The target is an abasic site processing protein from Blautia. Its binding site spans strands and loops and is rich in arginine and lysine, with a tryptophan and the N-terminal methionine offering nonpolar surface.

Target sequence: MCSRYYIDPGMTEDISRVVQNIDGRIWLAQGDTRPTDVAPVIGQSEHGLELGICRWGYPLSKSKGLVINARVETVLDKPSFQNGILYHRLLIPAGGFYEWNSLKEKSIFTRLDSSVLYMAGFCDWFDNSKMPVLLQA

The starting design is an 86-residue minibinder: NEKKIKELEKLVEKLEKTVEKFKKSKSKKDKKKINNISYKIQDMISKKFGGKYKVAFGEIEDDEELINAQYELEDYAEEILEKEKQ

Structure prediction before any mutation:
């Protein structure tokens, strides 16, 4: 399950070709993105795809846990995810993401042509803050 | 500040050893020990360095995911230790 991905400045050009309008005051932080970080997201609007920013993770747990991923196989069975997956789907742009295996090997996953990787996700609002969750297969 | 760094170093070393022991034993005892050490590290990262660092992991469904999450936590903790020693 992905819990870390990265953003680089070169992504701005690729993203600008996909979204309808980029607010010049939206900027991409360089480097790794971890749960609770603010990061760019791409959502649908009446004017097409729009770039926004969201803080990663649903604060659903009372025990200091965030929900940062949802599994494709079960997402529709979970009431807390249904509003987001049905009505607030989004794309989460990344240069790549990281995974570790059981041999303690760190891998970086990117597109072969180094273009932006658009990860599937969805969001909802908590205390007037928009918060995404990554949808994983 | 030096005390926090040494405490984190010790917890990371203990986590590393316990994960490798669990890979061989597959025991509930070692698994419980991993969870205890891991929570201490995550709590320390979140609370003892002035809010500069944050950590959370996705849902863990099996032993492979548990092990892989600890390797990611170890890597992040080492990164933090390097930054805090500068």

Every structure and binding outcome here is computed, and none is measured. Initially, the binder's helix 3 meets target Arg4, Arg34, Arg71, Trp100, Lys104 and Lys106. The preceding loop reaches target Thr36, Leu66, Arg71 and Lys78, while helix 1 touches target Ser102 and Lys104. Each variant is built on the running best, beginning with this design.

Y71T replaces a helix 3 tyrosine that rests against target Trp100 and Lys104. With this mutation included, the binder is predicted to fall far short of the running best. No reliable bound arrangement emerges, plausibly because threonine is too small to cover the surface that the ring covers. Binder Tyr71 stays.

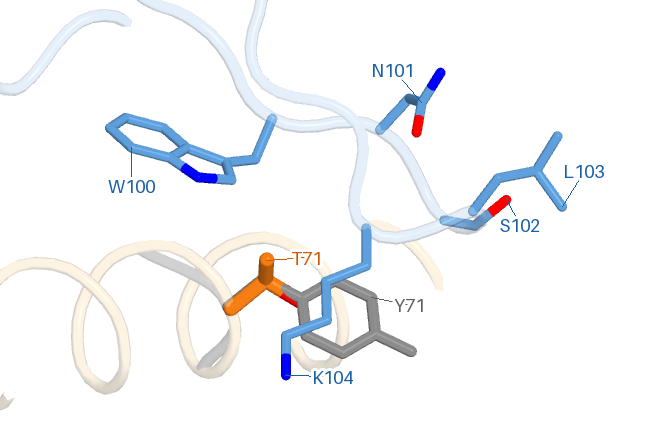
Y71T overlaid on the earlier pose near target Trp100 and Lys104, with the old side chain gray, the new one orange and target residues blue. The close-ups each come from a single predicted structure, whose polar contacts are dashed; the text goes by what most predictions agree on, which may be fewer bonds.

K52R changes a loop lysine that has no consistent target contact. The variant's predicted affinity rises above the running best. Binder Arg52 makes a backbone hydrogen bond with target Thr36, despite lying near the like charge of target Arg55. The binder shifts, bringing its Tyr39 against target Lys64 and its Tyr53 against target Arg34, and pairing its Lys54 backbone with that of target Leu66. These gains appear to outweigh losses such as the salt bridge from binder Glu61 to target Arg71. K52R is carried forward.

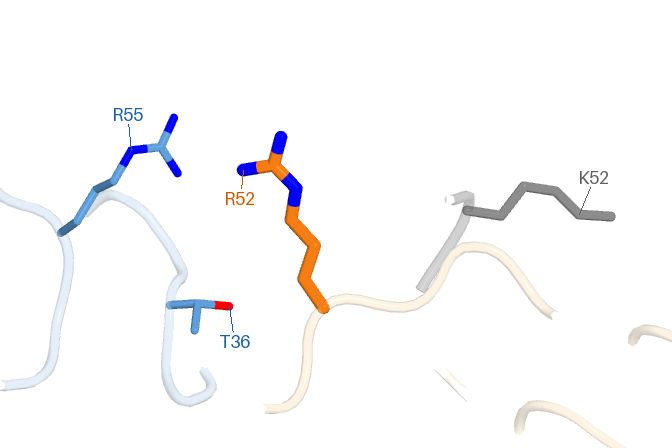
K52R near target Thr36 and Arg55, with the old binder overlaid on the new pose.

Y71F removes the hydroxyl from the ring lying against target Trp100 and Lys104. In the predictions, it neither helps nor hurts binding. The phenylalanine keeps both partners and also touches target Ser102. Set beside Y71T, this suggests that the ring matters and the hydroxyl is dispensable. The running best is unchanged.

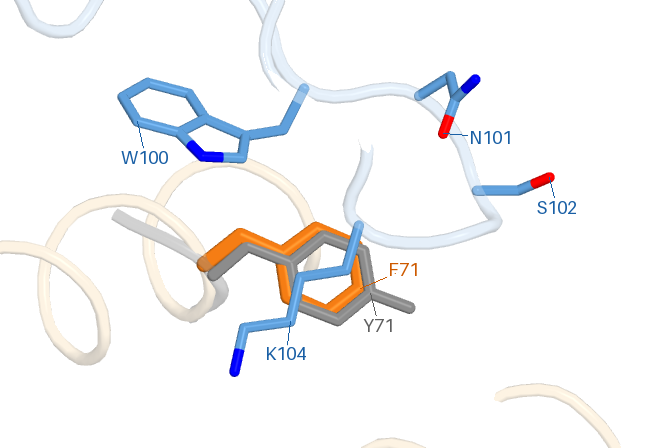
Y71F beside target Trp100, Ser102 and Lys104.

A56L+E65V+E72S alters a loop alanine lying against target Gly65 and Leu66, along with two helix 3 glutamates. Binder Glu65 contacts target Met1, Arg71 and Gln136, and binder Glu72 contacts target Ser3, Arg4, Arg34 and Trp100. Relative to the running best, the modelled interaction is weaker. In a shifted pose, the leucine only grazes the target, the valine retains just target Met1, and the serine hydrogen-bonds to target Ser3 and Arg4. Lost salt bridges and lost backbone pairing at binder position 56 may both contribute. The set is dropped.

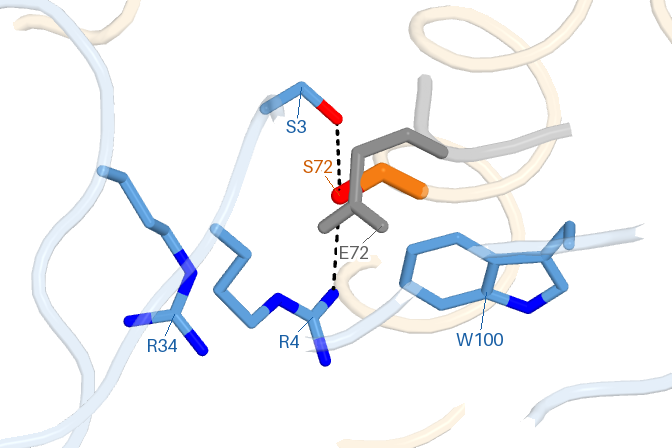
E72S among target Ser3, Arg4, Arg34 and Trp100.

A56Q+I60R+Y71K changes the same alanine, a loop isoleucine touching target Met1, and the ring on target Trp100. As long as these mutations are included, the binder is expected to underperform the running best by a wide margin. It finds no convincing placement. Losing the ring could suffice, as Y71T suggests, but added positive charge near a basic site may also count. None is kept.

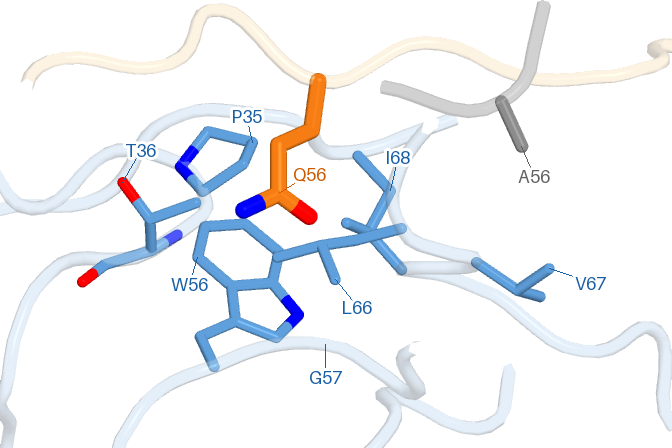
A56Q overlaid on the earlier pose near target Pro35, Thr36, Leu66 and Val67.

E74A removes a helix 3 glutamate that forms a salt bridge with target Lys104. The variant's computed affinity stays about level with the running best. The alanine has no lasting contact, so the bridge seems to add little, perhaps because binder Glu16 can pair with the same lysine. The mutation is not adopted.

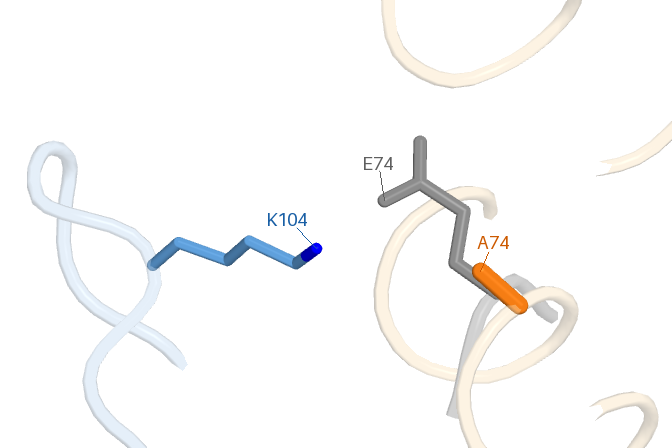
E74A beside target Lys104.

E61P+Y71F+D75Q alters a loop glutamate paired with target Lys78, the ring on target Trp100, and a helix 3 aspartate contacting target Arg4 and Trp100. Evaluated computationally, the combination hurts binding severely and is discarded. No dependable complex forms. Since Y71F alone is tolerated, suspicion falls on the proline's backbone constraint, the lost charge at binder position 75, or both.

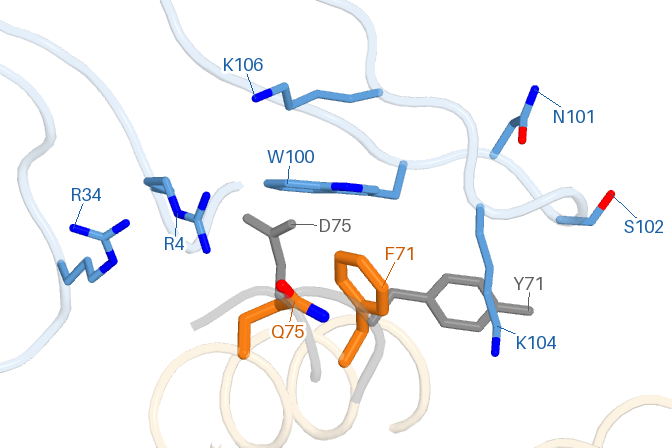
Y71F and D75Q near target Arg4, Trp100, Lys104 and Lys106.

Y76K replaces a helix 3 tyrosine that leans on target Arg34. Relative to the running best, it makes the predicted interaction much weaker. The binder has no well-defined position, possibly because a ring suited to lying against arginine gives way to a charge that repels it. The tyrosine stays.

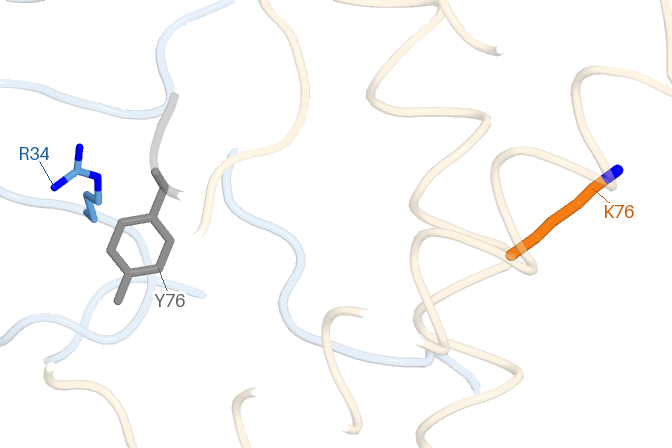
Y76K overlaid on the earlier pose beside target Arg34.

E59D+E65K+E72K shortens a loop glutamate touching target Ser63 and Val67, and reverses the charges paired with target Arg71, Arg4 and Arg34. Carrying these mutations, the binder is expected to trail the running best badly. Its placement is unresolved. Repulsion between the new lysines and the target arginines is a likely cause, although no mutation is isolated. The set is rejected.

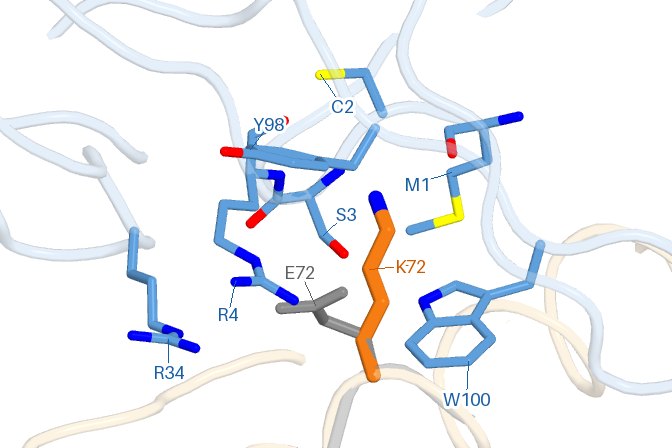
E72K overlaid on the earlier pose near target Ser3, Arg4, Arg34 and Trp100.

K54E+E61M+D75E changes a loop lysine whose backbone pairs with target Leu66, the glutamate bridging to target Lys78, and the aspartate at target Arg4 and Trp100. This variant's predicted affinity roughly matches the running best. The backbone pairing survives, as suits a contact that needs no particular side chain. Binder Met61 trades the salt bridge for contact with target Met1, while binder Glu75 pairs with target Arg4 and Lys106. Gains and losses may cancel, and nothing is carried forward.

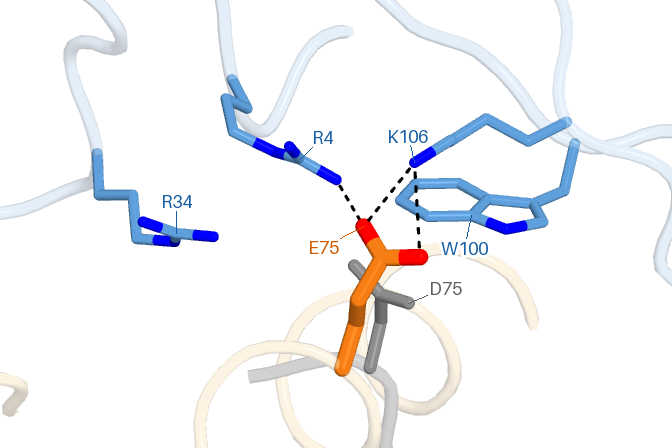
D75E among target Arg4, Arg34, Trp100 and Lys106.

Y53R+Y71W+E72V replaces a loop tyrosine against target Arg34 and Pro35, enlarges the ring on target Trp100, and removes the acid paired with target Arg4 and Arg34. In the computed comparison, it harms binding greatly and is set aside. No trustworthy pose results. Repulsion, crowding and lost salt bridges are all plausible, and this variant cannot separate them.

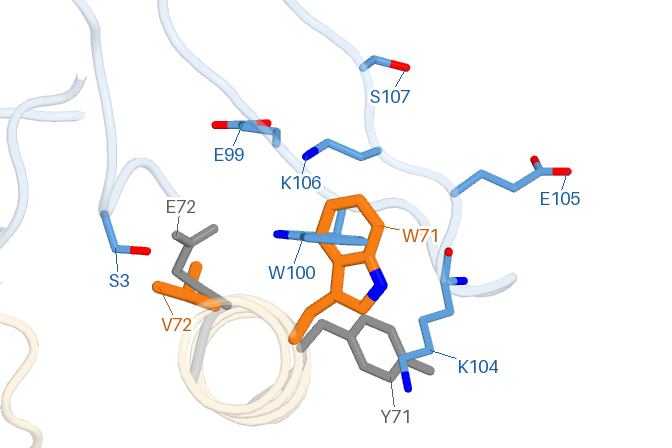
Y71W and E72V overlaid on the earlier pose near target Ser3, Trp100 and Lys104.

Y76R again replaces the tyrosine resting on target Arg34. Compared with the running best, the modelled interaction is far weaker, with no settled binding arrangement. Arginine's flat end group apparently cannot stand in for the ring. Both substitutions here add positive charge and remove aromatic surface, so either effect could be responsible. Binder Tyr76 remains.

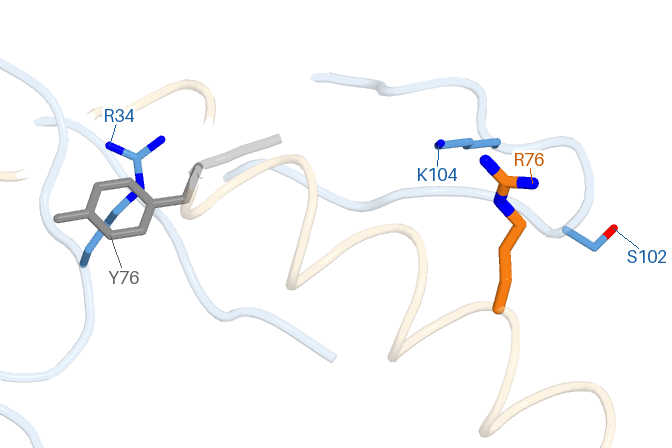
Y76R overlaid on the earlier pose, with target Arg34, Ser102 and Lys104.

K23Q changes a helix 1 lysine that hydrogen-bonds to the backbone of target Ser102. With K23Q present, the binder is predicted to underperform the running best. Glutamine keeps that bond, but the pose moves, separating binder Tyr39 from target Lys64 and breaking the bond between binder Arg52 and target Thr36. Those losses may explain the decline, though the local contact does not explain the movement. The lysine is retained.

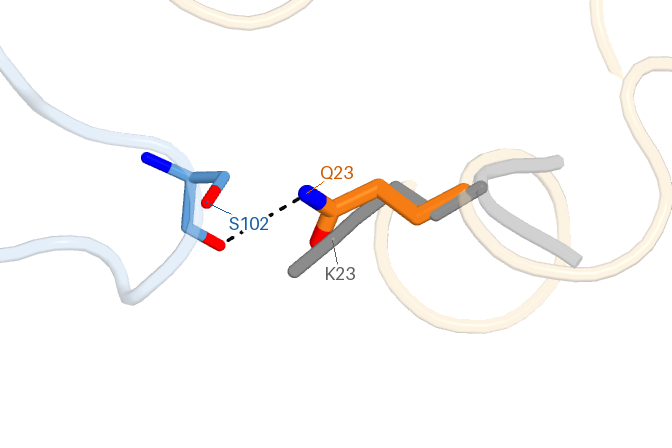
K23Q beside target Ser102.

G51I+E65D+E72D replaces a loop glycine with no regular target partner and shortens the helix 3 glutamates paired with target Arg71, Arg4 and Arg34. The variant's predicted affinity climbs far above the running best. Binder Asp65 keeps target Met1, Arg71 and Gln136. Binder Asp72 gives up the bridge to target Arg34, but retains target Arg4 and Trp100 and adds hydrogen bonds with target Ser3 and Arg4. Shorter acids may fit this polar patch more closely. Binder Ile51 makes no persistent contact but might stiffen the loop, where neighboring Arg52 now rests against target Thr36. The credit cannot be divided, and all three mutations are carried forward.

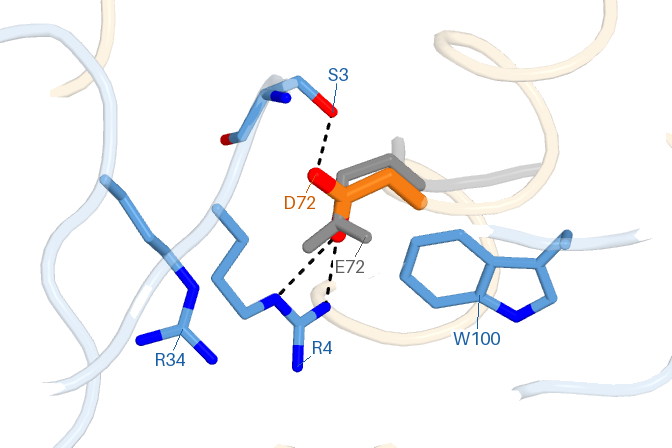
E72D among target Ser3, Arg4, Arg34 and Trp100.

R52K+D62F+D75E reverts the arginine at target Thr36, replaces a loop aspartate paired with target Arg71, and lengthens the aspartate bridging target Arg4 and Lys106. When modelled, the combination hurts binding substantially. Binder Lys52 loses hold of the target, binder Phe62 merely brushes target Asn69, and binder Glu75 keeps its salt bridges but leaves target Trp100. Earlier variants favor arginine at position 52 and tolerate D75E in combination, so the loop mutations are the likelier causes. The running best stands.

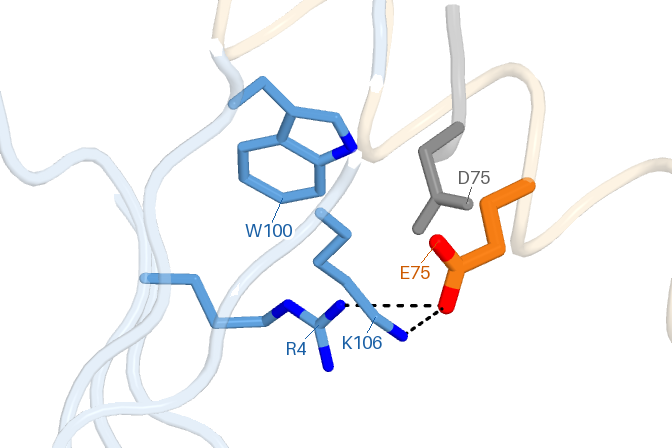
D75E near target Arg4, Trp100 and Lys106.

E61P, now alone, replaces the loop glutamate paired with target Lys78. Relative to the running best, it makes the predicted interaction far weaker. Proline makes no stable contact, and binder Tyr39, Arg52 and Glu59 lose some of their interactions, although others appear elsewhere. The variant containing E61M gives up the same bridge with no net cost, which points toward proline distorting the loop. The mutation is not kept.

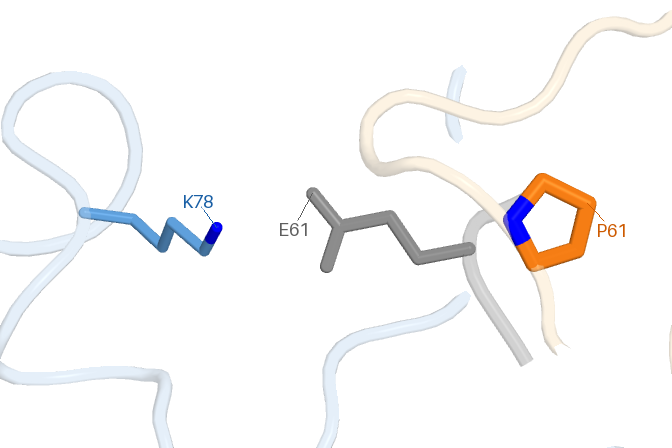
E61P beside target Lys78.

The best design overall is G51I+K52R+E65D+E72D, predicted to bind far better than the start and with a confidently modelled interface.

Final sequence: NEKKIKELEKLVEKLEKTVEKFKKSKSKKDKKKINNISYKIQDMISKKFGIRYKVAFGEIEDDEDLINAQYDLEDYAEEILEKEKQ

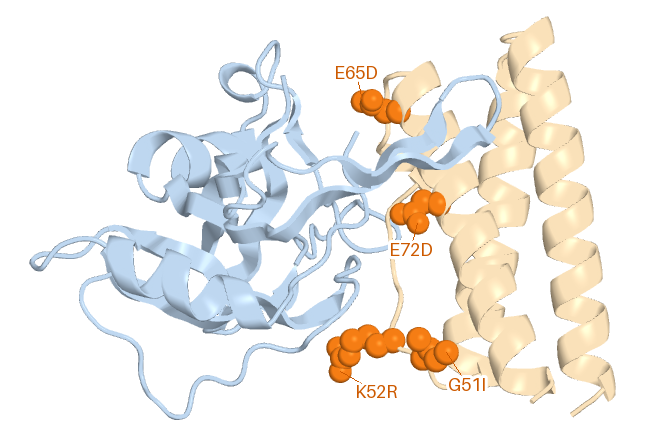
The final complex, with the target pale blue, the binder pale orange and the side chains changed by G51I+K52R+E65D+E72D as orange spheres.

The predictions favor a binder whose helix 3 offers this basic site both acids and aromatic rings. Binder positions 65, 72 and 75 suit acids, the first facing target Arg71 and the others target Arg4. Aspartates at 65 and 72 do best, though they are seen only together with Ile51. Binder position 71 favors tyrosine or phenylalanine against target Trp100 and Lys104, and position 76 favors tyrosine against target Arg34. The acid at binder position 74 appears optional.

In the binder's loop, the predictions favor Arg52 beside target Thr36, backbone pairing of positions 54 and 56 with target Leu66 and, less certainly, a small residue at 56 and an acid at 62. On its helix 1, they prefer Lys23 to glutamine. They disfavor proline at binder position 61, loss of the ring at 71, and positive side chains in place of the acids and rings that face the target's arginines.